The target is a phage tail assembly protein from Arcobacteraceae, or possibly one domain of it.

Target sequence: MSNTVKLKAKLDDVIIELEGELKVGGKPVSKIIMRQPLIKDIKLVNHIEDEIENNATLIANLTGHTVEEIESLPTHIFEALIEGLQSFQSSKEVMS

Starting antibody Fv: VH: EVQLVESGGGLVQPGGSLRLSCAASGFSVSDSYIHWVRQAPGKGLEWVASILAVLGDTYYADSVKGRFTISADTSKNTAYLQMNSLRAEDTAVYYCARSNPYVYGADFDYWGQGTLVTVSS VL: DIQMTQSPSSLSASVGDRVTITCRASQSVSFFLAWYQQKPGKAPKLLIYSNTKLQSGVPSRFSGSRSGTDFTLTISSLQPEDFATYYCQQRYKGGIYTFGQGTKVEIK

A model of the two together, with the target as the first chain:
């Protein structure tokens, strides 16, 4: 039985549901929605060598928040957004 | 299932050259960082080089700059490490590994089995 | 320039022991750290990413923590399959990755 190579990519937005009241930019937020990153999103941040600034800037661009807003999030929320970034990497079956 | 398979190791004399291959399956090399990590006999892990193929960005350890070149052929879903001007201290098992390109400083979640390079007179 | 110091370099322990391994960064330029397990003749395997997160399939007896530039891997109750060498890793400026020198966990 031969297998055909098929590329599967996760195309859905990442949604972080927030319990309780969190304010972002002074406004209450119940969820943060992060769109699928594009090659140009990586390109825009690739020059940033500071780990926190690099990751926060990419997240800001994908969520429509400012970098300052993302960097002001509680640590566990920021870590959940990093988990969301990790989920965008594609996987595929390979024909043998 | 994500797999990485290294090949091209062998015995080479000092000053010689070898090209290692890292064949990927279950993911696209163009959507990943690919790293080379080596381990000398009885020693720890040493990062060697990284490539982000989609942007053409490459990174090298100081110990190999100017001698090693990392590259990728996306049509073959394979990364390469061209090793020139080899030295005895380059003797090691060479692993390839991948990381998520969307997370700066991402961990290496999948590794190949390694290929042995021996540099000896 | 940037080095990670793992301690101890080796330890002997019995099944059921609590084991703690520390990795200290020479600079606090990186926030996240990963831990890898390596058995003889095998490739390293990711255990912990982002300081505290367990990789899929890793038993809950493994945990990671951070205090400043000190990062800790803990095995709450050592099992026979945990006798291995453990490495920490970070990424630094210029796209450079650094591993600790390793900690070998041996049977007592």
């Amino acid at each position: 039985m031969s297998n055909t190579v098929k590329l599967k990519a996760k195309l859905d937005d990442v949604i972080i549901e927030l319990e309780g009241e969190l304010k972002v930019g002074g406004k209450p937020v119940s969820k943060i929605i992060m769109r699928q990153p594009l090659i140009k999103d990586i390109k825009l941040v690739n020059h940033i060598e500071d780990e926190i600034e690099n990751n926060a800037t990419l997240i800001a661009n994908l969520t429509g928040h400012t970098v300052e807003e993302i960097e002001s999030l509680p640590t566990h929320i920021f870590e959940a957004l990093i988990e969301g970034l990790q989920s965008f990497q594609s996987s595929k079956e390979v024909m043998s | 299932e994500v797999q990485l398979v290294e090949s091209g190791g062998g015995l080479v004399q000092p000053g010689g050259s070898l090209r290692l291959s890292c064949a990927a399956s279950g993911f696209s090399v163009s959507d990943s960082y690919i790293h080379w990590v080596r381990q000398a006999p009885g020693k720890g892990l040493e990062w060697v080089a990284s490539i982000l193929a989609v942007l053409g960005d490459t990174y090298y350890a100081d110990s190999v700059k100017g001698r090693f070149t990392i590259s990728a052929d996306t049509s073959k879903n394979t990364a390469y490490l061209q090793m020139n001007s080899l030295r005895a201290e380059d003797t090691a098992v060479y692993y390839c590994a991948r990381s998520n390109p969307y997370v700066y400083g991402a961990d290496f979640d999948y590794w190949g089995q390694g290929t042995l390079v021996t540099v000896s007179s | 320039d940037i080095q990670m110091t793992q301690s101890p370099s080796s330890l002997s322990a019995s099944v059921g022991d609590r084991v703690t391994i520390t990795c200290r960064a020479s600079q606090s330029v990186s926030f996240f750290l990963a831990w890898y397990q390596q058995k003889p003749g095998k490739a390293p395997k990711l255990l912990i990413y982002s300081n505290t997160k367990l990789q899929s399939g890793v038993p809950s007896r493994f945990s990671g923590s951070r205090s400043g530039t000190d990062f800790t891997l803990t095995i709450s109750s050592l099992q026979p399959e945990d006798f291995a060498t453990y490495y920490c890793q970070q990424r630094y400026k210029g796209g450079i990755y650094t591993f600790g020198q390793g900690t070998k966990v041996e049977i007592k």

The site is mostly helical. It combines a hydrophobic patch (Pro37, Ile42, Leu58, Leu85, Phe88), an acidic stretch (Glu49, Asp50, Glu51) and polar residues such as Asn46, Gln86 and Gln89.

Binder residues are marked HC (heavy chain) or LC (light chain) and numbered sequentially along each chain; unmarked residues are the target's. All structures and binding outcomes here are computed, not measured.

## Candidate 1

What is the expected binding outcome of HC tyrosine 104 to lysine?

Result: Probably improved binding, making this the running best. In this CDR-H3 position, tyrosine hydrogen-bonds to the Glu49 backbone. Lysine instead bonds to the backbones of Asn46 and Ile48, keeping the other contacts with Glu49, Glu51, Asn54 and Asn55. LC Arg91 also gains salt bridges to Glu49 and Glu51. A long, positive side chain seems to suit these backbone carbonyls and their acidic surroundings.

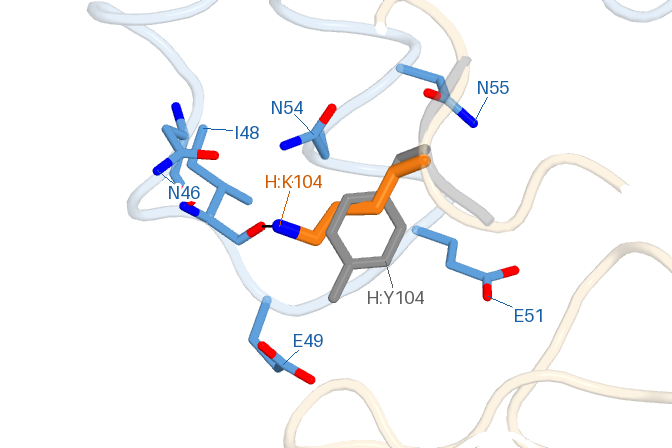
HC tyrosine 104 (gray) to lysine (orange), with target residues including Asn46, Ile48 and Glu49 in blue. Dashes in these pictures mark polar contacts in a single prediction; the text goes by what most predictions agree on, which may be fewer bonds.

## Candidate 2

How does HC lysine 104 to serine fare against the running best?

Result: It is predicted to fare far worse. Serine still touches Glu51 and Asn54 but appears too short to bond with Asn46 and Ile48. Both LC Arg91 salt bridges also disappear.

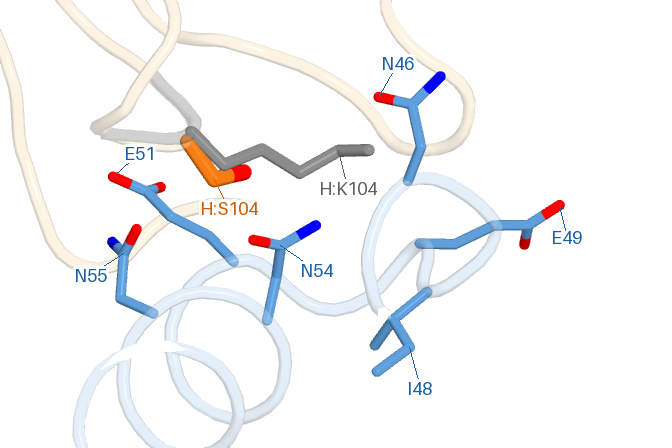
HC lysine 104 to serine, with Asn46, Ile48, Glu51 and Asn54.

## Candidate 3

Is binding gained or reduced with HC aspartate 31 to isoleucine, HC proline 101 to leucine and HC tyrosine 102 to leucine?

Result: Reduced, in the prediction. All three new residues contact Gln89, and HC Leu102 stays on the hydrophobic patch, but HC Asn100 loses its hydrogen bond to Gln89. Removing proline may loosen CDR-H3, though no single mutation can be blamed.

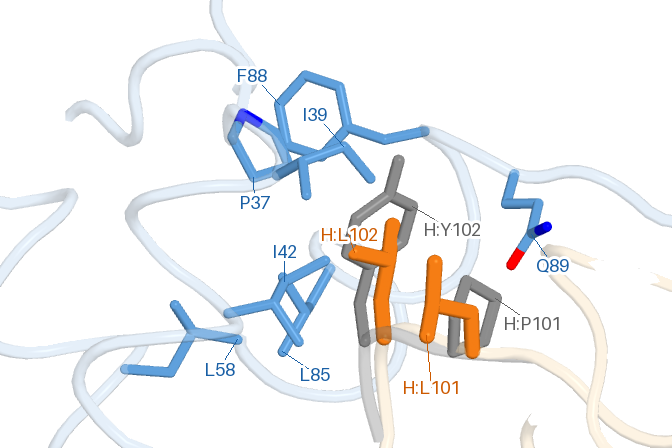
HC proline 101 and tyrosine 102, each to leucine, with Ile42, Phe88 and Gln89.

## Candidate 4

Does HC serine 28 to threonine render the binder less effective?

Result: No; it is modelled as about equally effective, and serine stays. Threonine gives this CDR-H1 position a contact with Lys92 where there was no steady one, apparently to little benefit.

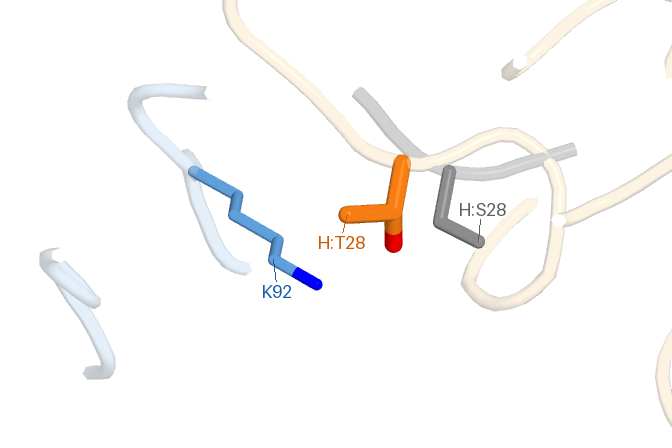
HC serine 28 to threonine, beside Lys92.

## Candidate 5

How does HC glycine 105 to asparagine change binding?

Result: It erodes predicted binding. Glycine only grazes Glu51, whereas asparagine hydrogen-bonds to it. However, HC Lys104 loses its bond to Asn46 and LC Arg91 its salt bridge to Glu49, suggesting that a side chain here disturbs more valuable contacts.

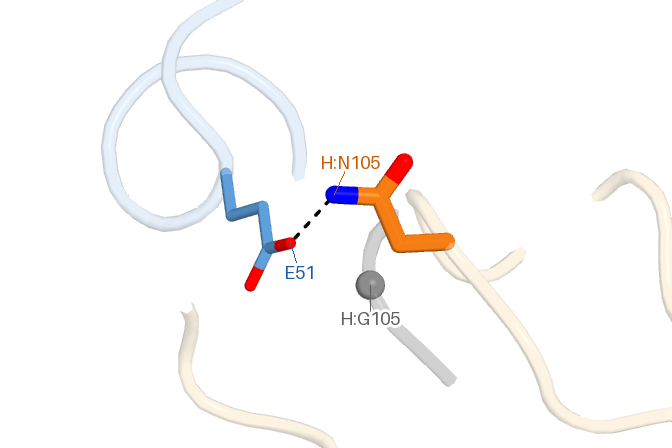
HC glycine 105 to asparagine, beside Glu51.

## Candidate 6

What outcome is expected from HC leucine 52 to glycine, HC glycine 105 to valine and LC glycine 95 to leucine?

Result: Probably diminished binding. Valine rests against Glu51, while the other two positions lose their faint contacts. Despite new hydrogen bonds elsewhere, HC Lys104 releases Asn46 and Ile48, and HC Asp57 loses its bond to Asn46. These losses plausibly outweigh the gains.

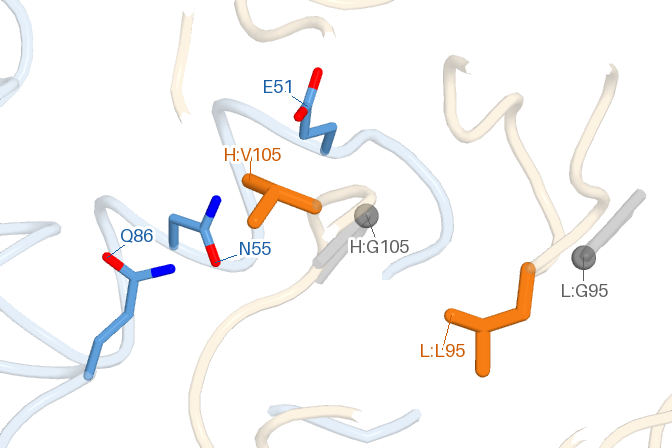
HC glycine 105 to valine and LC glycine 95 to leucine, with Glu51, Asn55 and Gln86.

## Candidate 7

How does HC aspartate 107 to proline compare with the running best?

Result: It is predicted to fare better, and joins HC Lys104 in the running best. Aspartate brushes Gln86; proline makes no lasting contact. LC Phe32 regains contacts with Glu51, but others with Asn46 and Gln89 go, so contacts alone do not explain the gain. Proline may steady the base of CDR-H3.

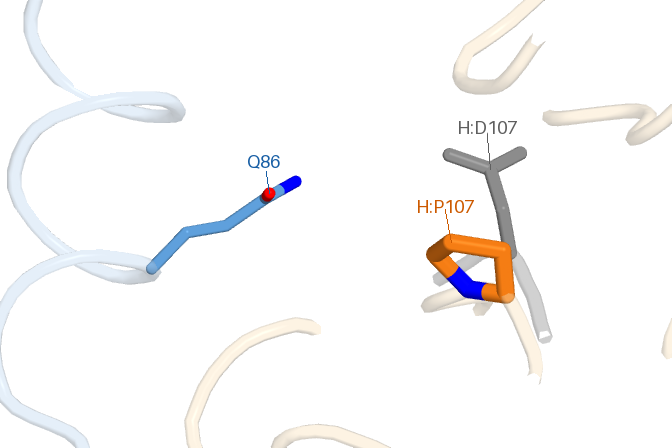
HC aspartate 107 to proline, with Gln86.

## Candidate 8

Is binding gained or reduced with HC glycine 105 to aspartate?

Result: Predicted binding is greatly reduced. Where glycine hardly meets Glu51, aspartate presses a negative charge against it. Repulsion likely adds to the cost of fitting a side chain here.

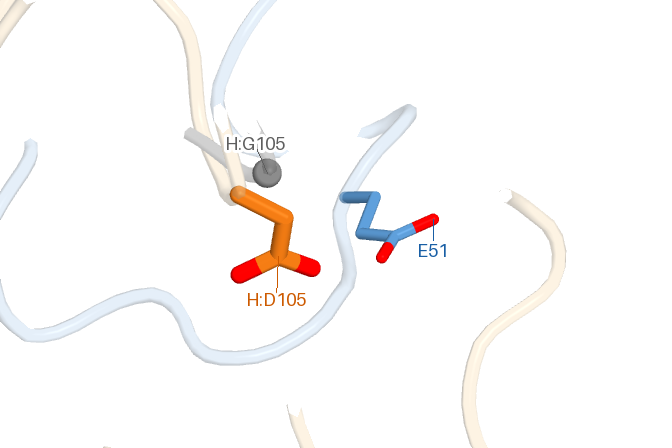
HC glycine 105 to aspartate, beside Glu51.

## Candidate 9

Do HC tyrosine 102 to tryptophan, HC lysine 104 to arginine and LC glycine 94 to serine make the binder less effective?

Result: Yes, less effective in the prediction. Arginine and serine preserve their predecessors' hydrogen bonds, while tryptophan trades Phe88 for Leu38. The light chain loses some packing against Glu49 and Glu83. Tryptophan's bulk is a possible cause, but this candidate does not isolate it.

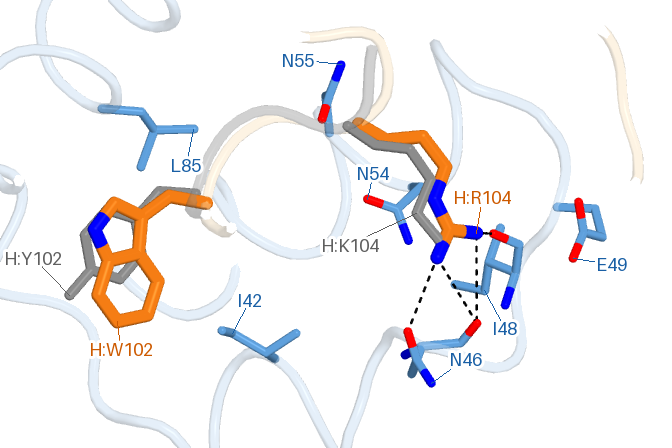
HC tyrosine 102 to tryptophan and HC lysine 104 to arginine, with Ile42, Asn46 and Leu85.

## Candidate 10

How do HC aspartate 57 to tyrosine, HC lysine 104 to asparagine and HC glycine 105 to arginine change binding?

Result: They sharply erode computed binding. HC Arg105 forms a salt bridge with Glu51, but HC Tyr57 touches Asn46 without aspartate's hydrogen bond, and HC Asn104 lacks lysine's bonds to Asn46 and Ile48. The new charge pair apparently cannot compensate.

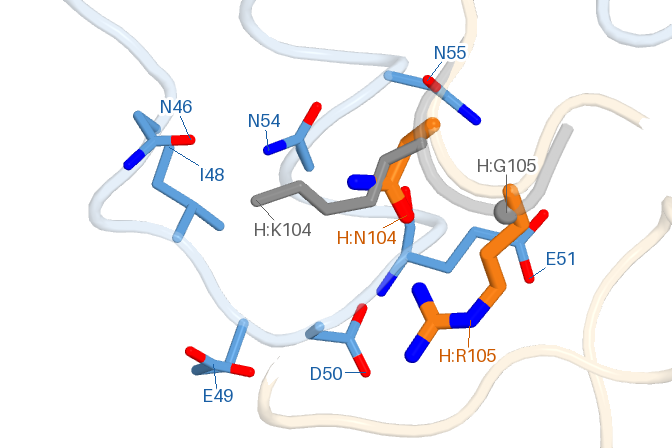
HC lysine 104 to asparagine and HC glycine 105 to arginine, with Asn46, Ile48 and Glu51.

## Candidate 11

What is the expected outcome of HC phenylalanine 27 to tyrosine, HC leucine 52 to lysine and LC valine 29 to leucine?

Result: Probably diminished binding. HC position 27 remains marginal, and HC Lys52 gains a bond to Asn46 as HC Lys104 loses one. LC Leu29 gives up valine's packing against Glu49 and Asp50 and its backbone bond to Glu51, which may loosen CDR-L1's hold.

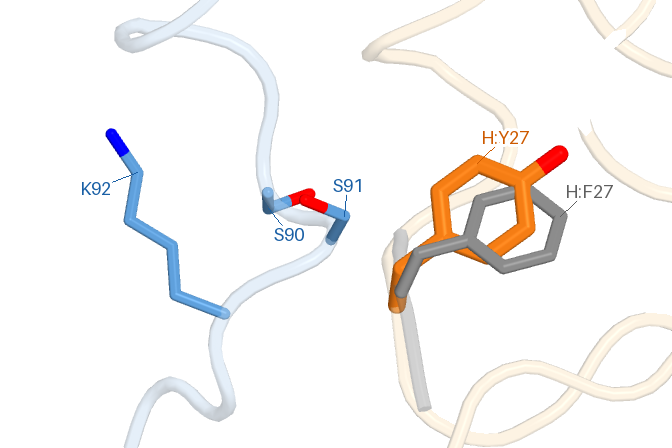
HC phenylalanine 27 to tyrosine, with Ser90, Ser91 and Lys92.

## Candidate 12

How does the binder fare with HC asparagine 100 to serine, LC serine 30 to aspartate and LC glycine 94 to aspartate?

Result: It is predicted to fare far worse. Two neutral positions turn negative, LC Asp30 near Asp50 and LC Asp94 near Glu49. HC Ser100 bonds to Gln89 but loses asparagine's hold on Gln86. Both repulsion and that loss could contribute.

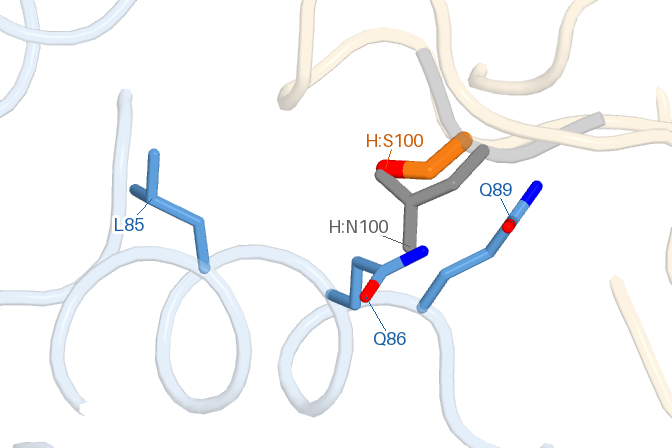
HC asparagine 100 to serine, with Leu85, Gln86 and Gln89.

## Candidate 13

Is binding gained or reduced with HC tyrosine 102 to tryptophan alone?

Result: Reduced, as modelled. Tryptophan keeps tyrosine's hydrophobic partners and adds Leu38, yet hydrogen bonds from HC Ser32 to Gln89 and LC Phe32 to Glu51 vanish. The larger ring may shift how the antibody sits.

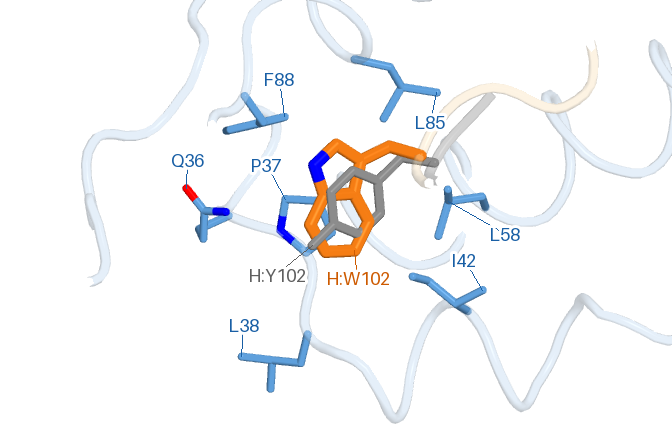
HC tyrosine 102 to tryptophan, with Pro37, Leu38, Ile42 and Phe88.

## Candidate 14

Do HC leucine 52 to glutamate, HC asparagine 100 to leucine and LC phenylalanine 32 to leucine render the binder less effective?

Result: Yes, it is predicted to be much less effective. HC position 52 stays peripheral, but HC Leu100 lacks the bond to Gln86, and LC Leu32 leaves Glu51 and Ile52 for Ile82. HC Lys104 also loses its bonds to Asn46 and Ile48, so the damage seems widely spread.

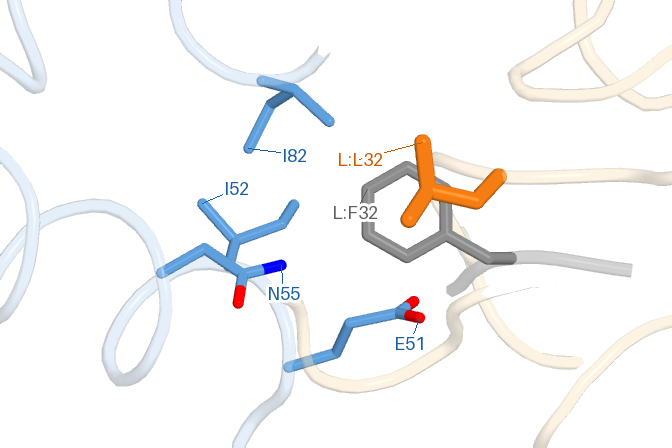
LC phenylalanine 32 to leucine, with Glu51, Ile52 and Ile82.

## Candidate 15

How does HC lysine 104 to arginine alone change binding?

Result: It leaves predicted binding about as is, and lysine stays. Arginine reproduces lysine's contacts and adds a hydrogen bond to Asn46. This supports the inference that reach combined with positive charge matters here.

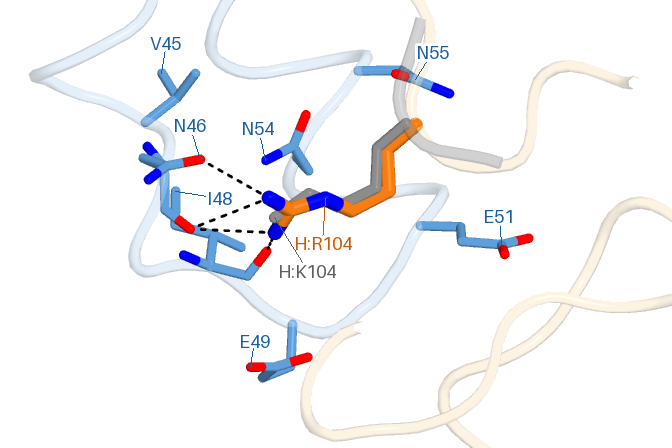
HC lysine 104 to arginine, with Asn46, Ile48 and Glu51.

## Candidate 16

What outcome is expected from HC tyrosine 102 to leucine, LC phenylalanine 31 to tyrosine and LC tyrosine 49 to tryptophan?

Result: Probably improved binding, and all three mutations are kept. HC Leu102 exchanges Leu85 for Leu58 within the hydrophobic patch, while LC Tyr31 retains the contacts with Glu51 and Ile52. In the framework, LC Trp49 loses tyrosine's hydrogen bond to Glu83 but spreads across Ile82, Glu83 and Gln86. LC Lys53 moves its salt bridge from Glu79 to Glu83. Credit belongs to the combination, especially as HC Leu102 also appears in the unfavorable candidate 3.

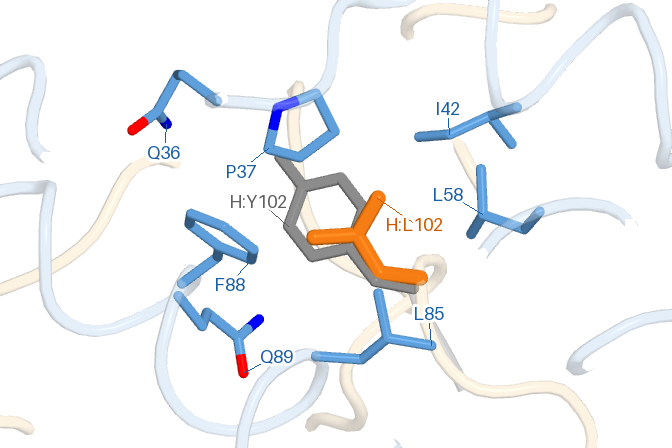
HC tyrosine 102 to leucine, with Pro37, Ile42, Leu58 and Phe88.

## What this target wants

Candidate 16 is the overall best, with a confidently modelled interface and far better predicted binding than the start. It carries HC Leu102, HC Lys104, HC Pro107, LC Tyr31 and LC Trp49.

Final sequence: VH: EVQLVESGGGLVQPGGSLRLSCAASGFSVSDSYIHWVRQAPGKGLEWVASILAVLGDTYYADSVKGRFTISADTSKNTAYLQMNSLRAEDTAVYYCARSNPLVKGAPFDYWGQGTLVTVSS VL: DIQMTQSPSSLSASVGDRVTITCRASQSVSYFLAWYQQKPGKAPKLLIWSNTKLQSGVPSRFSGSRSGTDFTLTISSLQPEDFATYYCQQRYKGGIYTFGQGTKVEIK

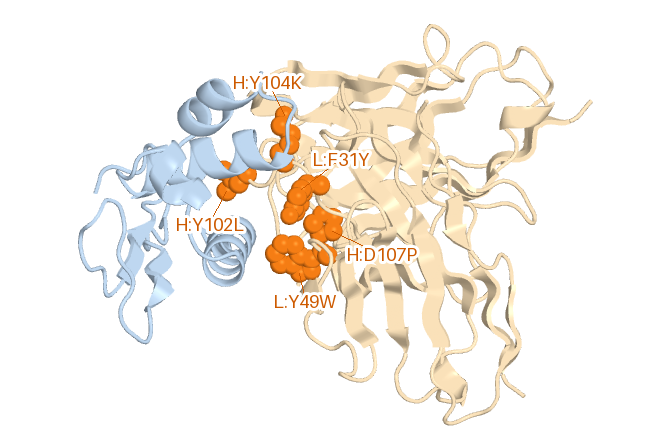
The final complex, with the target pale blue, the binder pale orange and side chains that differ from the start as orange spheres.

The predictions favor an interface built around CDR-H3: lysine or arginine at HC 104 to reach the Asn46 and Ile48 backbones, glycine at HC 105, and proline over aspartate at HC 107. The hydrophobic patch accepts tyrosine at HC 102, or leucine in the final combination.

Evidence from grouped mutations is less certain. It favors keeping HC Asn100 and HC Asp57 as hydrogen-bond partners for Gln86 and Asn46, LC Val29 and aromatic LC 31 and 32 around Glu51, and a broad ring at LC 49.

The predictions disfavor short side chains at HC 104, added bulk at HC 105, tryptophan at HC 102, and new negative charges facing the acidic stretch from Glu49 to Glu51.